# Mutating an antibody Fv against an ArsR-family regulator

The target is an ArsR-family transcriptional regulator from Bacillales, or possibly one domain of it.

Target sequence (residues carry no prefix): METSNTAQLELIVREQLRGCSPIFLALADPIRQDIIMMLTKHETLNVAQITERSPMSRSAISHHLKILRQAGLITSNKIGTEIYYELDIEDSVAQLQAFLATTEQILTLKTP

Starting Fv (heavy chain H: and light chain L:, each numbered sequentially): VH: EVQLVESGGGLVQPGGSLRLSCAASGFSITLRSIHWVRQAPGKGLEWVASIYPLGGSTYYADSVKGRFTISADTSKNTAYLQMNSLRAEDTAVYYCARRDGPNVLAYWGQGTLVTVSS VL: DIQMTQSPSSLSASVGDRVTITCRASQSISYFLAWYQQKPGKAPKLLIYSANKLQSGVPSRFSGSRSGTDFTLTISSLQPEDFATYYCQQNYDYPLTFGQGTKVEIK

Computed backbone of the complex, before any changes:
């Protein structure tokens, strides 16, 4: 039944949206947006290199990097005594795409 | 699974041109730098060029600057090495490799042979 | 450019031997050094990354170490499948550079 299928899609999209919440929260902050853009331009950077390019303290940058990593937007590699960061956004993009695709299906079914 | 497959090698005369392809599967090349490394017969490994498609950065060894152009078509998940003004010393097996993390070429193709000879 | 000086160029060894190969960088490269194994007709295979970290699937008889700009690959007990050519590579700065290779042969 179309109504039953739409109700199932709405349950799916609710869970998808909740799964995307950490991504939205991580990307809402201008400092974290700037860090993402640095990593877009410079394939990999350590904390000192990111701090050089930011008005924030090293400890504030480290905090922001933790949020981005926990949201699944960056990954880290320890090289010697330093930690290097790079973009790791493929899974996050897939989650956002799935959420949007389900939303579009619902809109299509509800459009007269 | 990550795979890289080179193609486009062959025999070419000095001064000629050839385009190598590196078809990637199991990952998106958009976020990963792709490198070309060559090995002349009986010789060691020599890094040639790299591209980071998302950032648009390209790098070249001095021995190939101005003659080789690395590029990527992310819609085909394929990197290319356009080789112009070829010389005998460009004769080698050409490997493509993917960087994994900030410091390693972790995944390699099987190579394609380029022979530059009269 | 960063020069990687690898020694020896070749060595002969028996199964069970401890083998040591060294690389020296012409300047500091921190831990940005990798070791590769290459068998005839095959692509190189990553063994060690970050100077001293073992790649997944590589036997524990392989190890890497760093002292300043000197780097060492050690095979604790050489096996028949370890007869190959070994390369170090710095990935600290462009252009990326390899050592000239060390061929390990059966005695």
């Amino acid at each position: 039944m179309e109504t039953s299928n739409t109700a199932q899609l709405e349950l799916i999209v609710r869970e998808q949206l909740r799964g995307c919440s950490p991504i939205f929260l991580a990307l809402a902050d201008p400092i974290r947006q700037d860090i993402i853009m640095m990593l877009t331009k410079h394939e990999t950077l350590n904390v000192a290199q990111i701090t050089e390019r930011s008005p924030m303290s090293r400890s504030a940058i480290s905090h922001h990097l933790k949020i981005l990593r926990q949201a699944g937007l960056i990954t880290s590699n320890k090289i010697g005594t330093e930690i290097y960061y790079e973009l790791d956004i493929e899974d996050s993009v897939a989650q956002l795409q799935a959420f949007l695709a389900t939303t579009e299906q619902i809109l299509t079914l509800k459009t007269p | 699974e990550v795979q890289l497959v080179e193609s486009g090698g062959g025999l070419v005369q000095p001064g000629g041109s050839l385009r190598l392809s590196c078809a990637a599967s199991g990952f998106s090349i958009t976020l990963r730098s792709i490198h070309w490394v060559r090995q002349a017969p009986g010789k060691g490994l020599e890094w040639v060029a790299s591209i980071y498609p998302l950032g648009g950065s390209t790098y070249y060894a001095d021995s190939v600057k101005g003659r080789f152009t690395i590029s990527a078509d992310t819609s085909k998940n394929t990197a290319y090495l356009q080789m112009n003004s070829l010389r005998a010393e460009d004769t080698a097996v050409y490997y493509c490799a993917r960087r994994d993390g900030p410091n390693v070429l972790a995944y390699w193709g099987q190579g394609t042979l380029v022979t530059v000879s009269s | 450019d960063i020069q990687m000086t690898q020694s020896p160029s070749s060595l002969s060894a028996s199964v069970g031997d401890r083998v040591t190969i060294t690389c020296r960088a012409s300047q500091s490269i921190s831990y940005f050094l990798a070791w590769y194994q290459q068998k005839p007709g095959k692509a190189p295979k990553l063994l060690i990354y970050s100077a001293n970290k073992l790649q997944s699937g590589v036997p524990s008889r392989f190890s890497g170490s760093r002292s300043g700009t000197d780097f060492t690959l050690t095979i604790s007990s050489l096996q028949p499948e370890d007869f190959a050519t070994y390369y170090c590579q710095q990935n600290y700065d462009y252009p990326l550079t390899f050592g000239q290779g060390t061929k390990v042969e059966i005695k």

All structures are modeled, and every statement about binding is a prediction drawn from them, not a measurement.

## Step 1: H:S28G, H:R99E and L:Y31L

These three mutations give a far poorer predicted binder than the starting design, with no reliable pose. In the original, H:Ser28 makes a backbone hydrogen bond to Glu90, L:Tyr31 rests against Ile79 and Gly80, and H:Arg99 in CDR-H3 forms salt bridges with Glu43 and Glu86. Placing an acid between those glutamates plausibly causes repulsion, although its effect is not isolated.

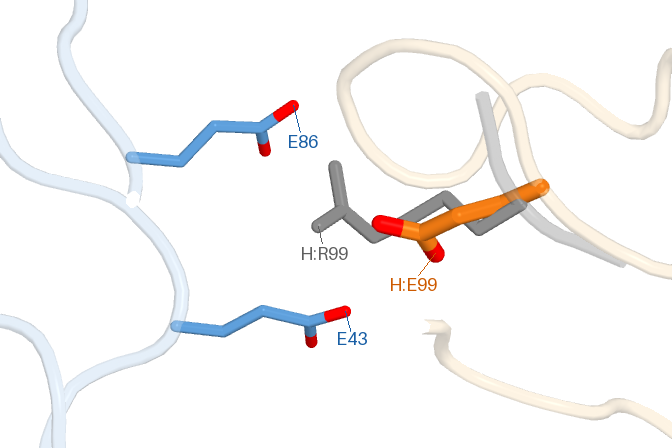
H:R99E overlaid on the earlier pose near Glu43 and Glu86, with the old side chain in gray, the new one in orange and target residues in blue. Each close-up shows one of several predicted models, with close polar atoms joined by dashes; some don't hold up in repeat predictions, and the text doesn't count them.

## Step 2: H:S28L, H:Y52P and H:G101N

Predicted affinity rises with this set, which becomes the running best. H:Asn101 lies against Glu86, which the glycine only grazed. H:Leu28 trades the bond to Glu90 for slight contact with Val93 and Gln97. In CDR-H2, H:Pro52 just reaches Thr40, giving up the tyrosine's contact with Glu43 and its hydrogen bond to the Leu39 backbone.

The pose shifts, so that H:Leu31 meets Val93 and both H:Arg99 and L:Phe32 engage Thr44, while H:Leu54 leaves Thr40 and H:Pro102 leaves Ile79. The gain may come from this reseating as a whole.

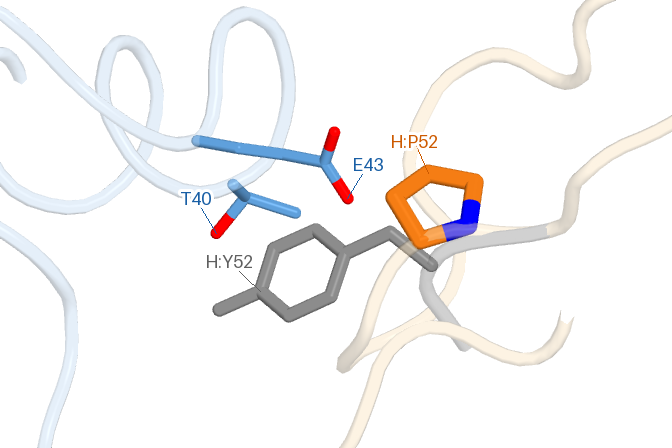
H:Y52P near Thr40 and Glu43, with the old binder overlaid on the new pose.

## Step 3: H:L54V, H:N101H and L:Y31I

The calculation strongly disfavors this combination and cannot place the Fv with confidence. In the running best, H:Leu54 touches Ile89, H:Asn101 touches Glu86 and L:Tyr31 touches Gly80. Shorter, β-branched residues at H:54 and L:31 may fall short of their partners, or the histidine ring may fit poorly.

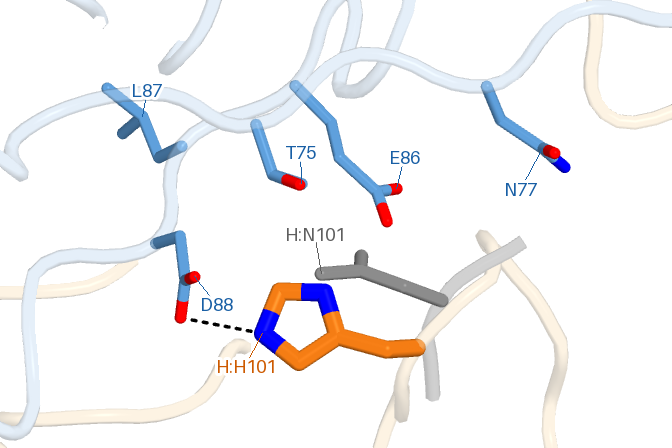
H:N101H with Thr75, Asn77, Glu86, Leu87 and Asp88.

## Step 4: H:R99H, H:N101K and L:F32L

A much weaker binder is expected from these mutations, and again no dependable pose emerges. They replace the H:Arg99 that bonds to Thr44 and Glu86, the H:Asn101 beside Glu86, and the L:Phe32 ring that covers Thr44, Ile79 and Tyr84. Histidine is shorter than arginine and mostly neutral, and a lysine two positions along evidently does not rescue the set.

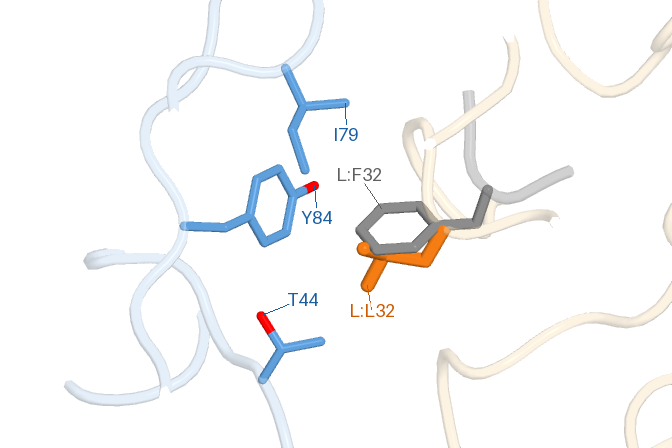
L:F32L with Thr44, Ile79 and Tyr84.

## Step 5: L:S30Y

On its own, L:S30Y is predicted to be harmful and is set aside. The serine in CDR-L1 only brushes Tyr84, whereas the tyrosine lies against Gly80 and Glu82 and hydrogen-bonds to Thr81, including its backbone. These added contacts do not explain the decline.

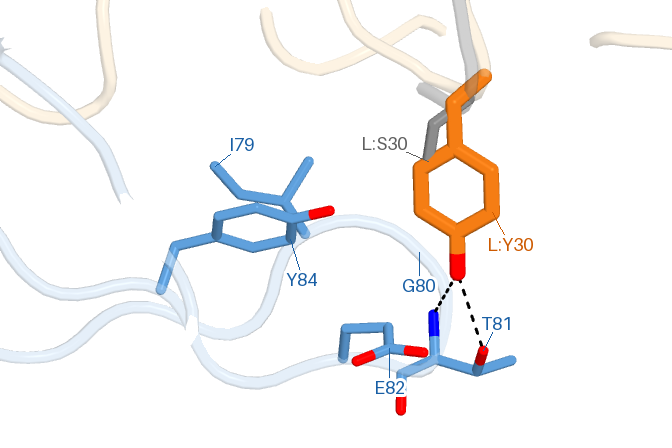
L:S30Y with Ile79, Gly80, Thr81, Glu82 and Tyr84.

## Step 6: H:N101P, H:N103H and L:Y31D

Predicted affinity falls sharply with this trio, and the model settles on no trustworthy pose. Both asparagines had engaged Glu86, H:Asn103 through a backbone hydrogen bond, while L:Tyr31 lay against Gly80. Either a reshaped CDR-H3 or the new charge in CDR-L1 could be responsible.

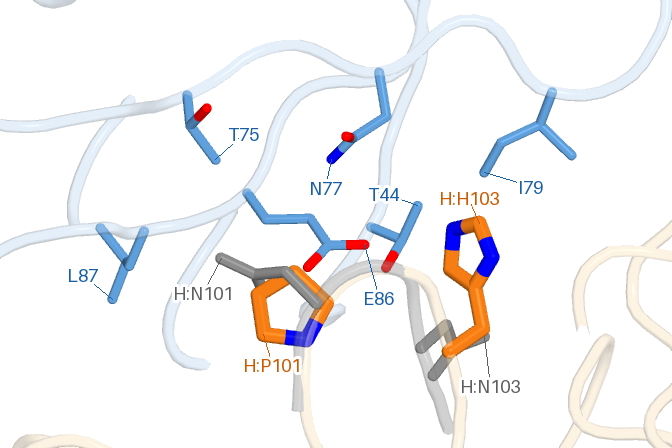
H:N103H and H:N101P overlaid on the earlier pose, with Thr44, Thr75, Asn77, Ile79, Glu86 and Leu87.

## Step 7: L:Y31D

L:Y31D alone yields a much poorer predicted binder, so it could account for much of the previous result. The aspartate keeps the contact with Gly80, adds one with Ile79 and hydrogen-bonds to the Gly80 backbone. Those contacts do not explain the loss, but a broad, neutral ring may suit this surface better than a carboxylate that is costly to shield from water.

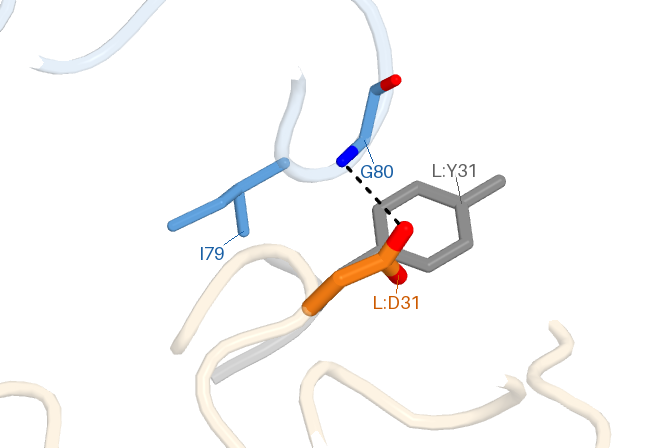
L:Y31D with Ile79 and Gly80.

## Step 8: H:F27I, H:S33A and H:P102H

Together these mutations are predicted to be very harmful, leaving the pose uncertain. Beforehand, H:Phe27 skims Glu90, H:Ser33 hydrogen-bonds to Glu43 and H:Pro102 sits against Asn77. Alanine lacks the hydroxyl for that bond, which is one plausible cause among the three changes.

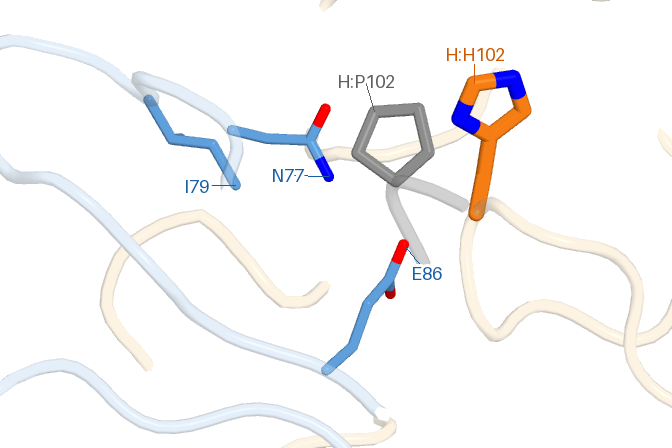
H:P102H with Asn77, Ile79 and Glu86.

## Step 9: H:N103G and H:A106K

This CDR-H3 pair is favored by the calculation and becomes the running best. H:Gly103 keeps the backbone hydrogen bond to Glu86, and position H:106 has no lasting target contact as either alanine or lysine. Elsewhere, H:Pro102 regains Ile79 and L:Tyr94 meets Glu43. The benefit seems indirect, perhaps arising from a more pliable loop or from added positive charge facing an acidic site.

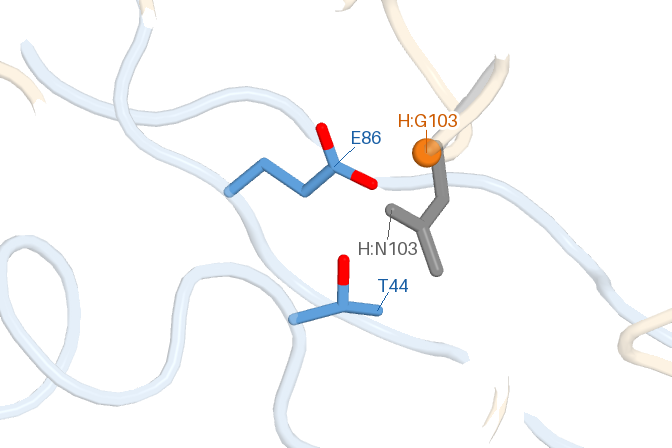
H:N103G with Thr44 and Glu86.

## Step 10: H:D100E, H:P102L and L:S30Y

The variant with these mutations is expected to be a stronger binder, and all three are carried forward. H:Leu102 retains the contacts with Asn77 and Ile79 and makes a backbone hydrogen bond to Glu86, while H:Gly103 loses its own. Unlike proline, leucine has a backbone NH to donate. H:Glu100 just reaches Glu86, where the aspartate had no steady contact.

L:Tyr30 now bonds to the backbone of Ile79 and Thr81 and lies across Ile79, Glu82 and Tyr84, as L:Phe32 leaves Ile79. Since L:S30Y was disfavored in step 5, either its value depends on the altered CDR-H3 or its companions outweigh its cost.

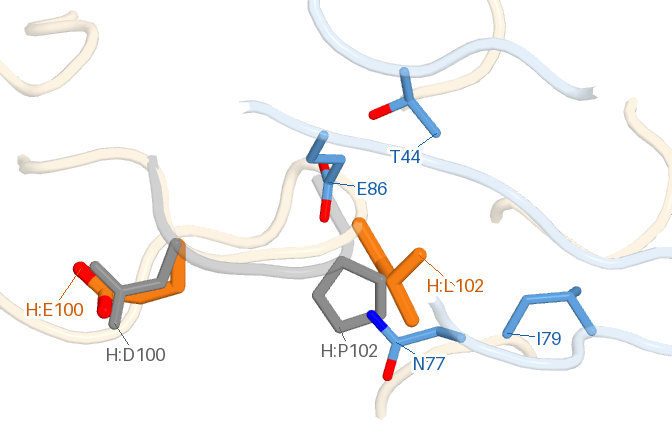
H:P102L and H:D100E with Thr44, Asn77, Ile79 and Glu86.

## Step 11: L:Y30L and L:K53Q

Predicted affinity falls with this pair. L:Leu30 keeps only a glancing contact with Tyr84, losing the tyrosine's hydrogen bonds and broad footprint. In CDR-L2, L:Gln53 loses the lysine's faint contact with Lys78 and Ile79. The larger loss of contact, at L:30, is the likelier cause.

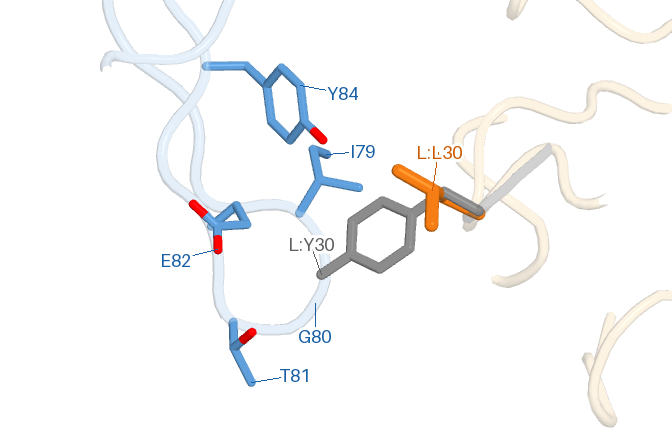
L:Y30L with Ile79, Gly80, Thr81, Glu82 and Tyr84.

## Step 12: H:G55S, H:N101P and H:L102P

This set is predicted to be harmless but no improvement, so the running best stands. H:Pro101 touches Thr75 as well as Glu86, and H:Pro102 keeps Asn77 and Ile79 but forfeits the backbone bond to Glu86. Position H:55 stays clear of the target.

Gains elsewhere, including H:Pro52 against Glu43 and H:Pro53 against Leu87, may offset the reduced contact of L:Tyr30 and L:Tyr31 around Ile79. Proline at H:101, also present in step 6, can thus be accommodated in this setting.

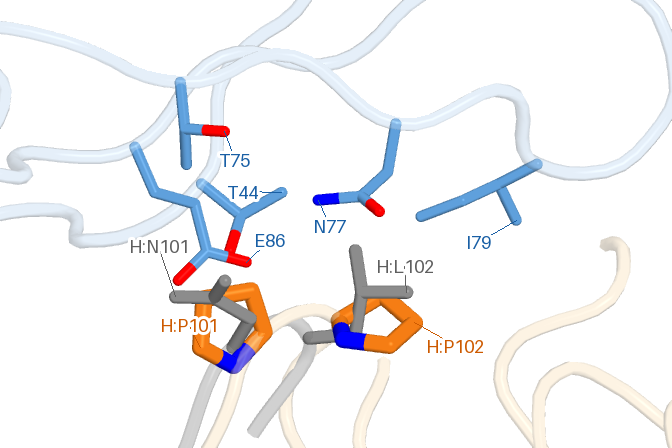
H:L102P and H:N101P with Thr44, Thr75, Asn77, Ile79 and Glu86.

## Step 13: H:R32P and L:Y30F

The calculation heavily disfavors these two mutations. H:Pro32 in CDR-H1 abandons the arginine's salt bridge with Glu90. L:Phe30 still covers Ile79, Glu82 and Tyr84 but, lacking a hydroxyl, no longer bonds to the target backbone. Polar anchors vanish on both chains, and either loss could dominate.

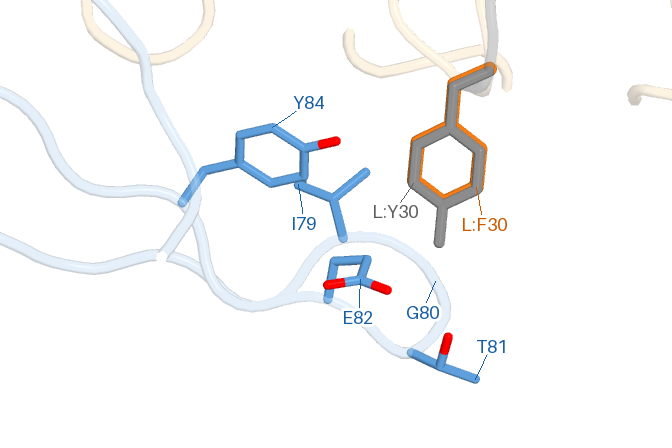
L:Y30F with Ile79, Gly80, Thr81, Glu82 and Tyr84.

## Step 14: H:I34V

H:I34V leaves predicted affinity essentially unchanged and is not kept. Neither side chain makes steady contact with the target, and removing a methyl group here apparently disturbs little.

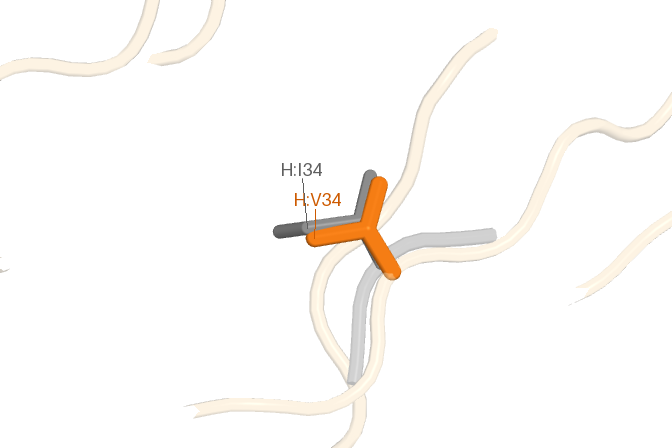
H:I34V, with no target residue close enough to be drawn.

## Step 15: H:R32Q, H:S57T and H:N101T

The result of these mutations is a poorer predicted binder. H:Gln32 reduces the salt bridge with Glu90 to a hydrogen bond, H:Thr101 only grazes Asn77 and Glu86, and H:Leu31 loses Ile89. H:Thr57 brushes Lys41 as the serine did. Read alongside step 13, this suggests that the charge at H:32 matters, though neither step isolates it.

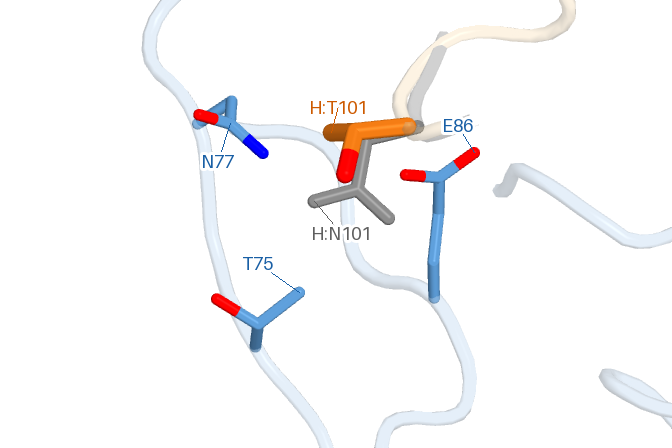
H:N101T with Thr75, Asn77 and Glu86.

## Step 16: H:P52Y, L:S50N and L:K53F

With these mutations the Fv is expected to be a far weaker binder, and its position is unresolved. The replaced residues make only light contacts: H:Pro52 with Thr40 and Glu43, L:Ser50 with Ile79, and L:Lys53 with Lys78 and Ile79. The larger replacements may crowd the interface. Tyrosine occupied H:52 at the start, so any trouble it causes would depend on the surrounding changes.

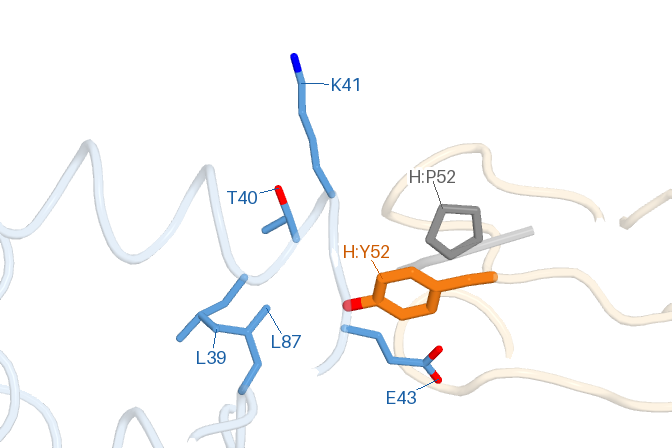
H:P52Y with Leu39, Thr40, Lys41, Glu43 and Leu87.

## Step 17: H:P53Q, H:R99Q and H:E100N

Predicted affinity drops steeply for this variant, which adopts a different pose. H:Gln99 keeps none of the arginine's bonds to Glu43, Thr44 and Glu86. H:Gln53 ends up near Arg18 and Gly19 instead of Thr40 and Leu87, and H:Asn100 meets Asp91 instead of Glu86. As in steps 1 and 4, the original pose is lost when H:Arg99 is replaced, suggesting that it anchors the Fv.

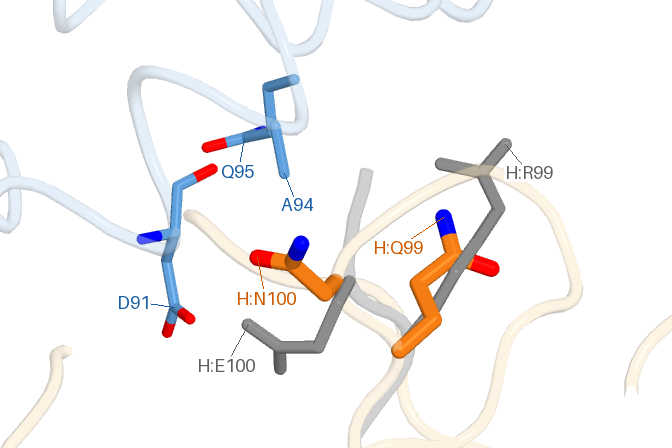
H:R99Q and H:E100N near Asp91, Ala94 and Gln95, with the old binder overlaid on the new pose.

## Step 18: H:G55S

Taken alone, H:G55S is predicted to be helpful and joins the running best. The serine, like the glycine, has no steady target contact, but its CDR-H2 neighbors settle closer: H:Pro52 against Glu43, H:Pro53 against Leu87 and H:Ser57 against Lys41. Serine may restrict the loop to a better-fitting shape. The first two gains also appeared in step 12, where the added prolines may have canceled the benefit.

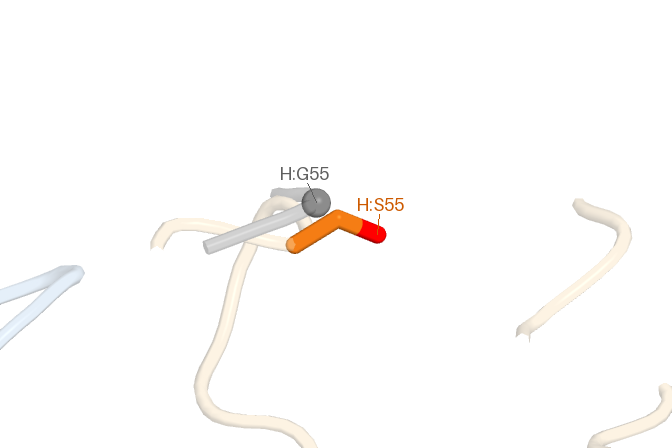
H:G55S, with no target residue close enough to be drawn.

## The resulting design

The best design overall carries H:S28L, H:Y52P, H:G55S, H:D100E, H:G101N, H:P102L, H:N103G, H:A106K and L:S30Y. It is a far better predicted binder than the start, with a confidently modeled interface.

Final sequence: VH: EVQLVESGGGLVQPGGSLRLSCAASGFLITLRSIHWVRQAPGKGLEWVASIPPLSGSTYYADSVKGRFTISADTSKNTAYLQMNSLRAEDTAVYYCARRENLGVLKYWGQGTLVTVSS VL: DIQMTQSPSSLSASVGDRVTITCRASQSIYYFLAWYQQKPGKAPKLLIYSANKLQSGVPSRFSGSRSGTDFTLTISSLQPEDFATYYCQQNYDYPLTFGQGTKVEIK

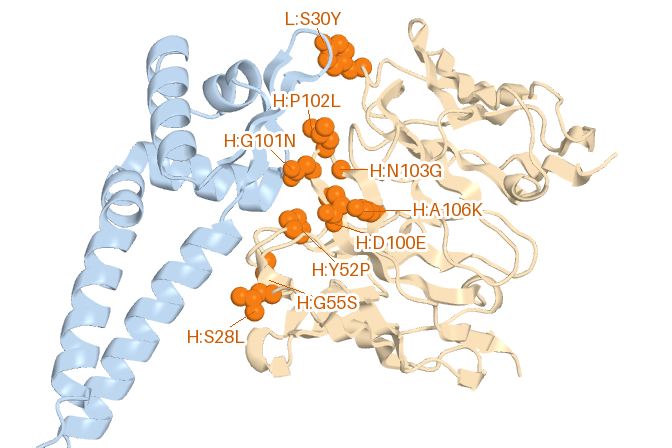
The final complex, with the target in pale blue, the binder in pale orange and side chains that differ from the start as orange spheres.

## What the target wants from a binder

The predictions favor long, positive side chains facing the target's glutamates: H:Arg99 bridging Glu43 and Glu86 while bonding to Thr44, and H:Arg32 pairing with Glu90. Hydroxyls from H:Ser33 and L:Tyr94 further satisfy Glu43. CDR-H3 lies against Glu86 through H:Asn101 and the backbone of H:Leu102, whose side chain meets Asn77 and Ile79.

The region from Ile79 to Tyr84 favors aromatic rings at L:30, L:31 and L:32, although tyrosine at L:30 appears in an improved design only alongside CDR-H3 changes. Toward Ile89, the leucines at H:31 and H:54 supply nonpolar contact, and CDR-H2, with prolines at H:52 and H:53 and serine at H:55, fits against Lys41, Glu43 and Leu87.

The clearest change to avoid is aspartate at L:31. The predictions also disfavor replacing either arginine, stripping the hydroxyl from H:Ser33 or L:Tyr30, and enlarging H:52, L:50 and L:53, though these were tested only in combinations. Extra contacts do not ensure higher predicted affinity, and a residue that never touches the target can still raise it.